# Mutating an antibody Fv against flagellar protein FliT

The target was the flagellar protein FliT from Bacillales. All structures and outcomes here were computed by a structure prediction model, not measured, and real binding may differ.

Target sequence: MGHVLDLFQDLINECTSVQEEIHKLNSLESDLKTKKLVLQSAANLSSNQSDIEYFHSEIQKVYIEQQRVTKEKAQQQMRYRDLVRRVNVIETVAKQFEQKE

Starting design: VH: EVQLQQSGAELVKPGASVKISCKASGYISEDDAFNWVKQSRGKSLEWIGYIITEDGKANYNQRFKGKATLTVDKSSSTAYIQLNSLTSEDSAVYYCARSLGPIASILDYWGQGTSVTVSS VL: DIVMTQTTSSLSASLGDRVTISCRASQDISSRLNWYQQKPDGTVKLLLYYASSLHSGVPSRFSGSGSGTDYSLTISNLEPEDIATYYCQQFNSNPLTFGGGTKLEIK

Folding the sequences together gives this model.
Amino acid sequence: MGHVLDLFQDLINECTSVQEEIHKLNSLESDLKTKKLVLQSAANLSSNQSDIEYFHSEIQKVYIEQQRVTKEKAQQQMRYRDLVRRVNVIETVAKQFEQKE
Amino acid sequence: EVQLQQSGAELVKPGASVKISCKASGYISEDDAFNWVKQSRGKSLEWIGYIITEDGKANYNQRFKGKATLTVDKSSSTAYIQLNSLTSEDSAVYYCARSLGPIASILDYWGQGTSVTVSS
Amino acid sequence: DIVMTQTTSSLSASLGDRVTISCRASQDISSRLNWYQQKPDGTVKLLLYYASSLHSGVPSRFSGSGSGTDYSLTISNLEPEDIATYYCQQFNSNPLTFGGGTKLEIK
């Protein structure tokens, strides 16, 4: 029983940690969206070819980072879902052992 | 950090219906459950039921079957409770609370509560 | 339904005191018991889950114990922010049920 409770607590703590990481990724995703809009506006308002090229280069960097953040968020969401499933499985198994005793 | 924001206080007439919302900020998995809890003035807490975000399947305390209807909108991470055929006995504060699915019913994050007053 | 009984409805204590709040279930709940704090403004927070596990961010002066049908919440070194009503809740079987609450006042 003590070992089961330790595992249960560890899984719940890990759920909390992953959820916080997803929150950080959501914030970063929002920041990148804003940055892209600002750079697009700057490129559109520029008449200097060198500045236009600079802004488009920065937009490309933001696009690459957006792809990275999207992939990482999906991985963390999958991990969270697995942790929640494992919490419920462990409780189900614990009840079964208690009934046999 | 998960925060649950509920809609504002309701003053309604007997026989009417009311719908209370509970919006989650932060990440809520489709496997998480939104629970609803009633607290009548100066009294203990009564569990109404839960709804699973993924499939919208609800489980009700038998005492609230026919009184409460639970729904959820996955895209906005918002759960709802509709209370029908209101009487003065339905006057209470209604809380939503999150749990990690239907079996380990640990209510780890709570909304601020929504006061419903049924005036005769 | 599992009936949860908190026989003490109101409790007075001084700052710095240790208090123990009791909760009894009408049947064995195998430590499937949570403790909640409700502040006077209505704010509800989880303190402990599974009888004795401390929820994230909760001060270590809160502790839980018990098994079977008899459980307790202990608050050591009372602080002014501990003015609240404390509820136990079982999750051994549906419907989930709560105790009647124990209101803690600081004298």

Residues are numbered sequentially along each chain. The starting Fv lay across a helical face of FliT. In CDR-H1, heavy-chain Y27 rested against target I22, Q77 and Y80, and its backbone hydrogen-bonded to target Q19. Heavy-chain D32 and R98 both hydrogen-bonded to target Y80, while the backbone of CDR-H3 engaged target N88.

Light-chain Y49 and Y50 together covered a hydrophobic patch formed by target L5, F8 and I12. Light-chain R32 made salt bridges with target E91 and E98, close to the like charge of target K95.

## 1. Heavy-chain A104V / light-chain S31Y

With heavy-chain A104V and light-chain S31Y, the modelled interaction got stronger. Heavy-chain A104 had touched target F8; the valine lay against target V87, N88 and E91 instead, keeping the backbone hydrogen bond to N88. Light-chain S31 had lacked a consistent partner, whereas the tyrosine reached target M1 and L5.

The larger side chains probably buried enough surface to offset lost contacts with target F8 and Y80, though their contributions could not be separated. This design became the parent sequence.

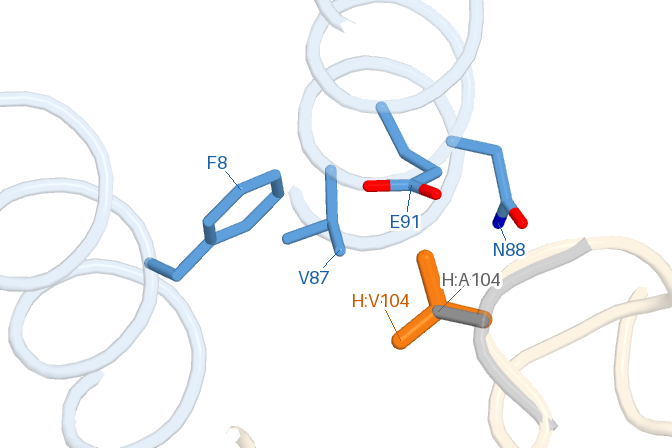
Heavy-chain A104V, with the old side chain in gray, the new one in orange, and target F8, V87, N88 and E91 in blue. Only one of the repeated predictions is pictured each time, with dashes for its possible hydrogen bonds; the text counts only contacts that most of the models share.

## 2. Light-chain S53L/H55R

Light-chain S53L/H55R was predicted to improve binding. The serine had touched only target Q9, while leucine also met target L5, and the backbone of light-chain L54 gained a hydrogen bond to target Q9. Neither histidine nor arginine at position 55 held a lasting contact. Better coverage of the hydrophobic patch was a plausible explanation, but an indirect effect of the arginine remained possible. Both mutations were carried forward.

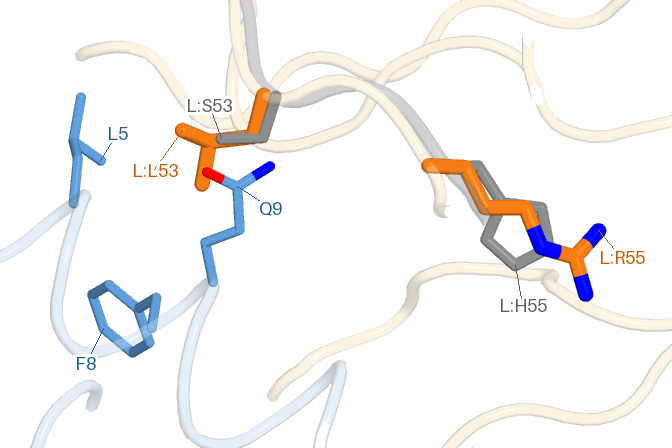
Light-chain S53L/H55R, shown with target L5, F8 and Q9.

## 3. Heavy-chain Y27N / light-chain L54I

Combining heavy-chain Y27N with light-chain L54I made the modelled interaction weaker. The tyrosine had nestled among target Q19, I22, Q77 and Y80, but asparagine only grazed target H23 and N26. The Fv moved, and heavy-chain S29 and R98 lost target Y80. Light-chain I54 preserved the backbone bond to target Q9, making the missing aromatic ring the likelier cause. The parent sequence was kept.

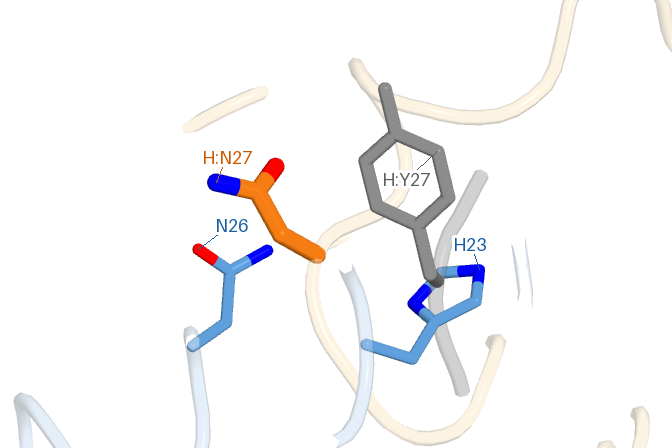
Heavy-chain Y27N near target H23 and N26, with the parent overlaid on the variant's pose.

## 4. Heavy-chain G26D

Heavy-chain G26D left predicted binding essentially unchanged. Glycine had scarcely reached target H23, whereas aspartate hydrogen-bonded to target H23 and N26. Elsewhere, heavy-chain D31 gained a salt bridge with target R85, and heavy-chain I103 lost its packing against target N88. New polar bonds may have done little more than replace bonds to water. The mutation was not retained.

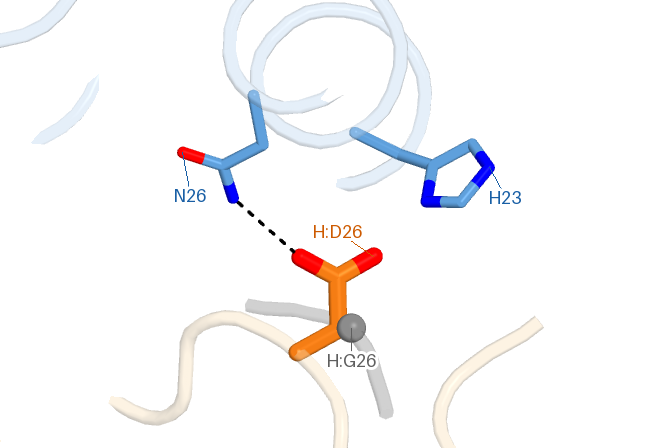
Heavy-chain G26D beside target H23 and N26.

## 5. Heavy-chain Y27N / light-chain S52W

Heavy-chain Y27N paired with light-chain S52W was strongly disfavored by the calculation. Tryptophan leaned on target L5, which serine had only brushed. The asparagine, however, exchanged the tyrosine's contacts for a backbone hydrogen bond to target H23 and packing against target N26. The Fv shifted again, separating heavy-chain S29 and R98 from target Y80. The contacts did not explain why this fared worse than design 3, and neither mutation was kept.

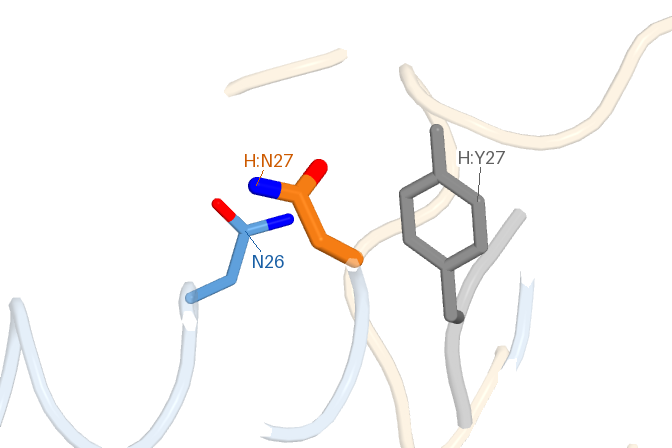
Heavy-chain Y27N and target N26, with the parent superimposed on the variant's pose.

## 6. Light-chain N92D

The calculation was about indifferent between light-chain N92D and the parent sequence. Aspartate retained the asparagine's backbone hydrogen bond to target K95 and added a salt bridge to it. Pairing with a flexible lysine may barely have repaid the cost of removing water from both charges. The parent sequence stood.

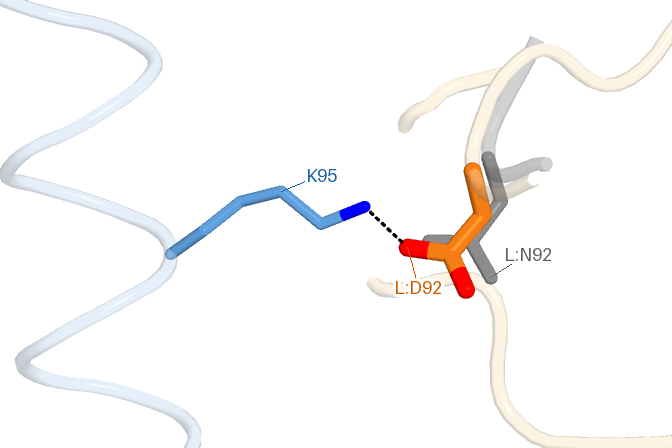
Light-chain N92D next to target K95.

## 7. Heavy-chain R98D

After heavy-chain R98D, the modelled interface deteriorated sharply. Arginine had hydrogen-bonded to target Q19 and Y80, while the short, oppositely charged aspartate found no stable partner. The Fv repositioned, and heavy-chain Y27 lost its bond to target Q19 and its packing against Q77 and Y80. This suggested that the arginine's reach and hydrogen-bond donors helped hold CDR-H1 against the target too. The mutation was dropped.

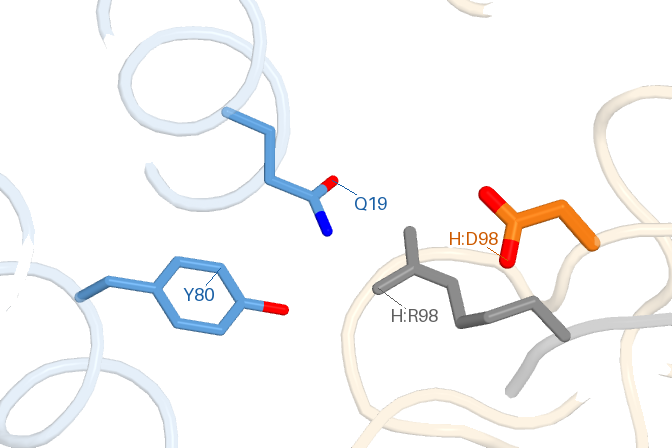
Heavy-chain R98D with target Q19 and Y80.

## 8. Heavy-chain I106L

Heavy-chain I106L made no appreciable difference to the modelled interaction. Both side chains only skimmed target I12, so rearranging the same hydrophobic bulk probably mattered little. A salt bridge between heavy-chain D31 and target R85 appeared, as in design 4, again without a net gain. The parent sequence kept its isoleucine.

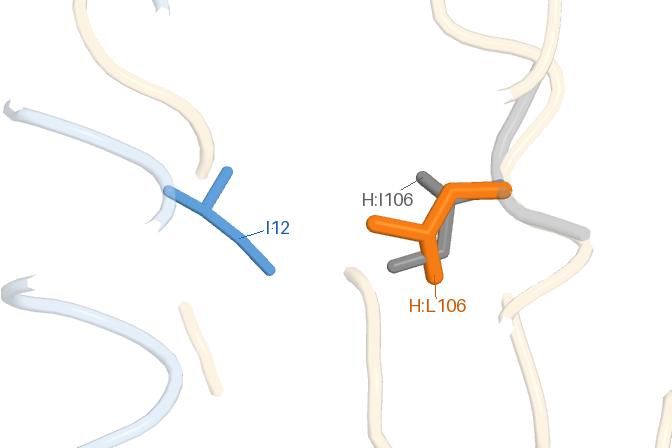
Heavy-chain I106L near target I12.

## 9. Heavy-chain G26Q/V104Y

Heavy-chain G26Q/V104Y was predicted to impair binding. Glutamine settled against target H23, which glycine had hardly touched, but tyrosine lost the valine's contacts with target V87 and E91 without forming lasting new ones. In the altered pose, heavy-chain Y27 also left target Q77 and Y80. The ring may have been too large for the space valine occupied, although it was not tested alone. Both mutations were set aside.

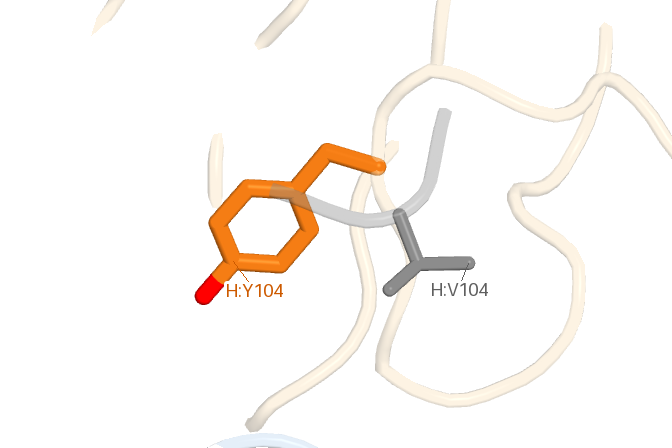
Heavy-chain V104Y, with the parent overlaid on the variant's pose and no target residue near enough to draw.

## 10. Heavy-chain L100M / light-chain S56D

With heavy-chain L100M and light-chain S56D, the modelled interaction became much weaker. In the parent sequence, the leucine had packed against target I12 and the serine had lightly touched target N13. The variant could not be placed reliably, leaving no new contacts to interpret. Either a more flexible hydrophobic side chain or the added charge might have been responsible, and neither was carried forward.

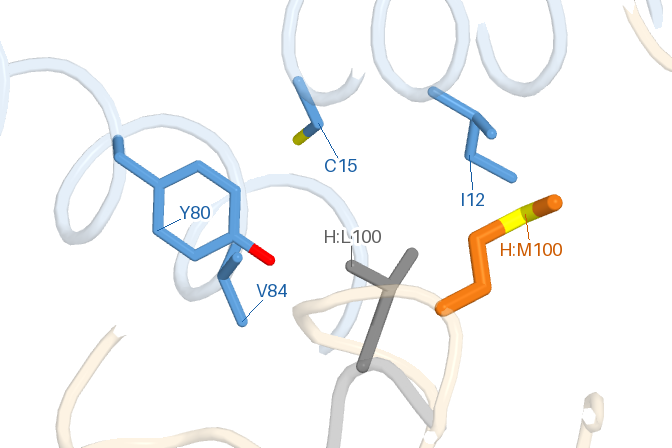
Heavy-chain L100M laid onto the parent's pose, among target I12, C15, Y80 and V84.

## 11. Heavy-chain D32W / light-chain L53H

Heavy-chain D32W together with light-chain L53H caused the modelled interface to deteriorate badly. Aspartate had touched and hydrogen-bonded to target Y80, whereas tryptophan held no consistent contact. Histidine kept the leucine's packing and added hydrogen bonds to target Q9 and the backbone of target L5.

Nevertheless, the Fv moved, breaking the backbone bonds from heavy-chain Y27 to target Q19 and from light-chain L54 to target Q9. Replacing a small polar partner of target Y80 with a bulky ring was a plausible cause. The parent sequence was retained.

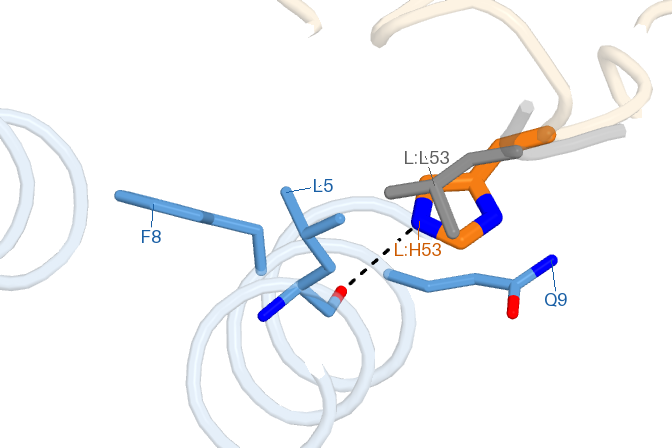
Light-chain L53H alongside target L5, F8 and Q9.

## 12. Heavy-chain Y27T / light-chain R32N

The design carrying heavy-chain Y27T and light-chain R32N was heavily disfavored by the calculation. Threonine engaged target N26 in place of the tyrosine's partners, and heavy-chain S29 and R98 lost target Y80 as the pose changed. Asparagine gave up the arginine's salt bridges to target E91 and E98 and merely brushed K95. Both aromatic packing and charge pairing were lost, so either could have contributed. The design was discarded.

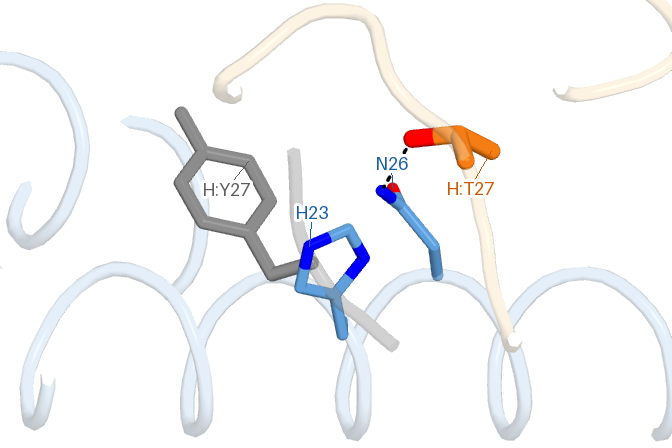
Heavy-chain Y27T near target H23 and N26, with the parent superimposed on the variant's pose.

## 13. Heavy-chain G101S

Heavy-chain G101S improved the modelled interface. Glycine had made no persistent contact, while serine hydrogen-bonded to target N88. Its small hydroxyl group apparently suited the target's amide without crowding CDR-H3. As the only mutation in this design, it could be credited with the gain, and it joined the parent sequence.

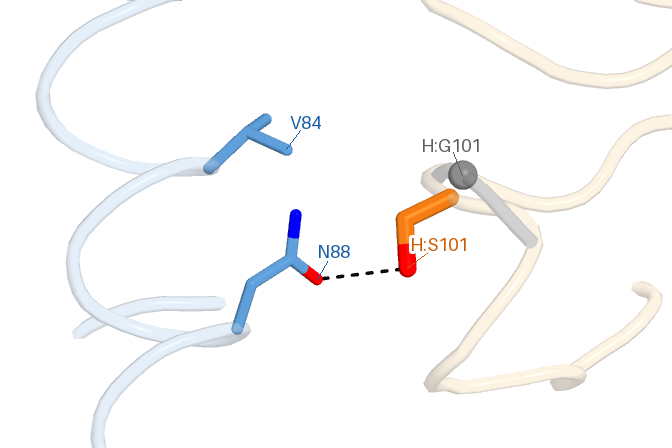
Heavy-chain G101S with target V84 and N88.

## 14. Heavy-chain S101D

Heavy-chain S101D was predicted to impair binding severely. Serine had bonded to target N88, but the aspartate variant gave no trustworthy pose. Unlike serine, a charged aspartate cannot donate a side-chain hydrogen bond, and burying it near target V84 may have been costly. Serine stayed.

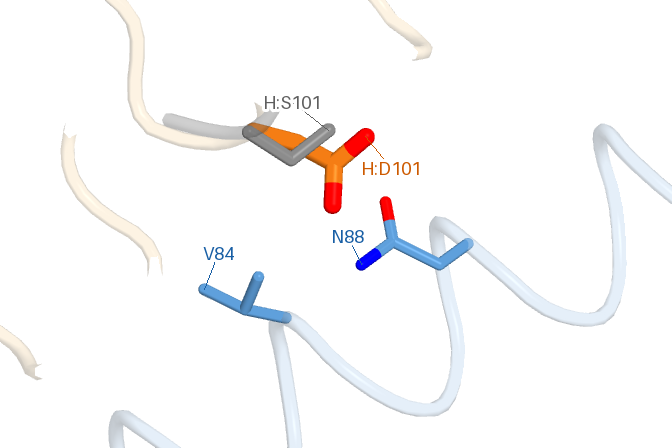
Heavy-chain S101D placed on the parent's pose, beside target V84 and N88.

## 15. Heavy-chain Y27L/S101D

Heavy-chain Y27L/S101D made the modelled interaction far weaker. It removed both the ring that lay against target I22, Q77 and Y80 and the hydroxyl that bonded to target N88. Placement of the Fv was too uncertain to assign new contacts. Since S101D alone had already been so damaging, little could be learned about the leucine. Neither mutation was adopted.

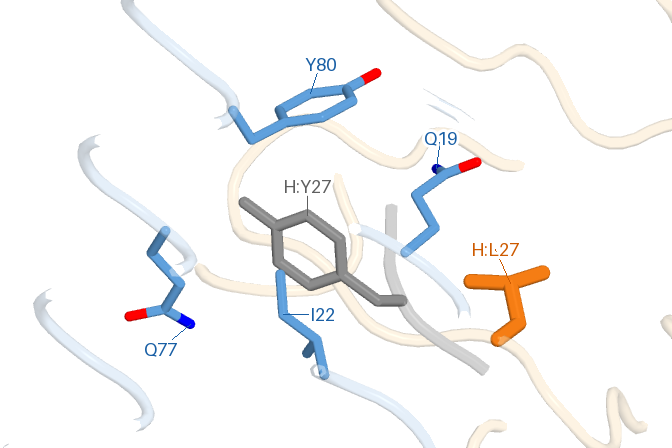
Heavy-chain Y27L with target Q19, I22, Q77 and Y80.

## 16. Heavy-chain R98F / light-chain Y31Q

When heavy-chain R98F was combined with light-chain Y31Q, the modelled interface deteriorated greatly. The arginine had bonded to target Q19 and Y80, and the tyrosine had covered target M1; no dependable pose emerged for their replacements. Phenylalanine cannot supply the arginine's hydrogen bonds, which fitted the reading of design 7, although losing the tyrosine could also have mattered. The parent sequence was unchanged.

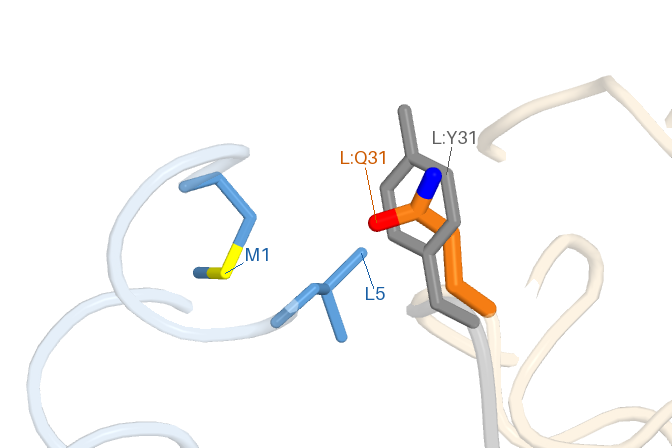
Light-chain Y31Q with target M1 and L5.

## The final design

Design 13 was the best overall, carrying heavy-chain G101S/A104V and light-chain S31Y/S53L/H55R. The calculation favored it by a wide margin over the start, although confidence in its predicted interface was only moderate.

Final sequence: VH: EVQLQQSGAELVKPGASVKISCKASGYISEDDAFNWVKQSRGKSLEWIGYIITEDGKANYNQRFKGKATLTVDKSSSTAYIQLNSLTSEDSAVYYCARSLSPIVSILDYWGQGTSVTVSS VL: DIVMTQTTSSLSASLGDRVTISCRASQDISYRLNWYQQKPDGTVKLLLYYASLLRSGVPSRFSGSGSGTDYSLTISNLEPEDIATYYCQQFNSNPLTFGGGTKLEIK

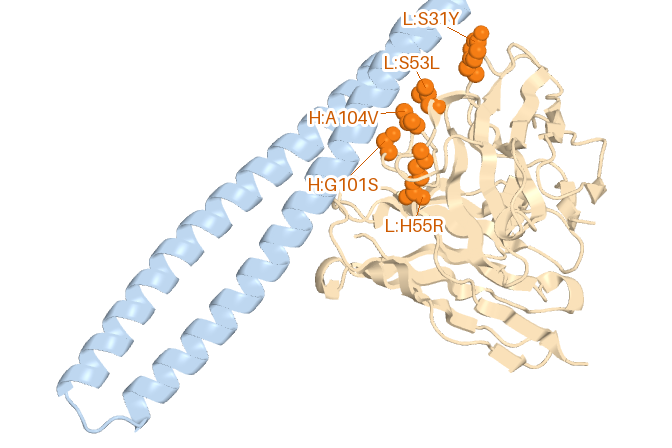
The whole final complex, with FliT in pale blue, the Fv in pale orange, and side chains that differ from the start as orange spheres.

## What FliT wants from a binder

Around target Q19 and Y80, the predictions favored an aromatic ring at heavy-chain 27, a long hydrogen-bond donor at heavy-chain 98 and a small polar acceptor at heavy-chain 32. The evidence was most direct for R98, the only one of these mutated alone.

Along target V87, N88 and E91, they favored compact CDR-H3 side chains: a neutral hydroxyl at heavy-chain 101 and valine at 104, with leucine retained at 100. The preferred designs also covered target M1 and L5 with light-chain Y31 and L53, and kept positively charged light-chain R32 opposite target E91 and E98. Apart from the serine, these preferences rested on paired mutations. Light-chain Y49 and Y50 stayed on the hydrophobic patch but were never varied.

The predictions argued against aspartate at heavy-chain 98 or 101 and, less directly, against removing the ring at heavy-chain 27 or putting bulky aromatics at heavy-chain 32 or 104. Extra polar contacts from heavy-chain 26 or light-chain 92 brought no clear benefit. Overall, the calculation favored added hydrophobic coverage and a small, well-placed hydrogen-bonding group, with the contacts of heavy-chain Y27 and R98 preserved.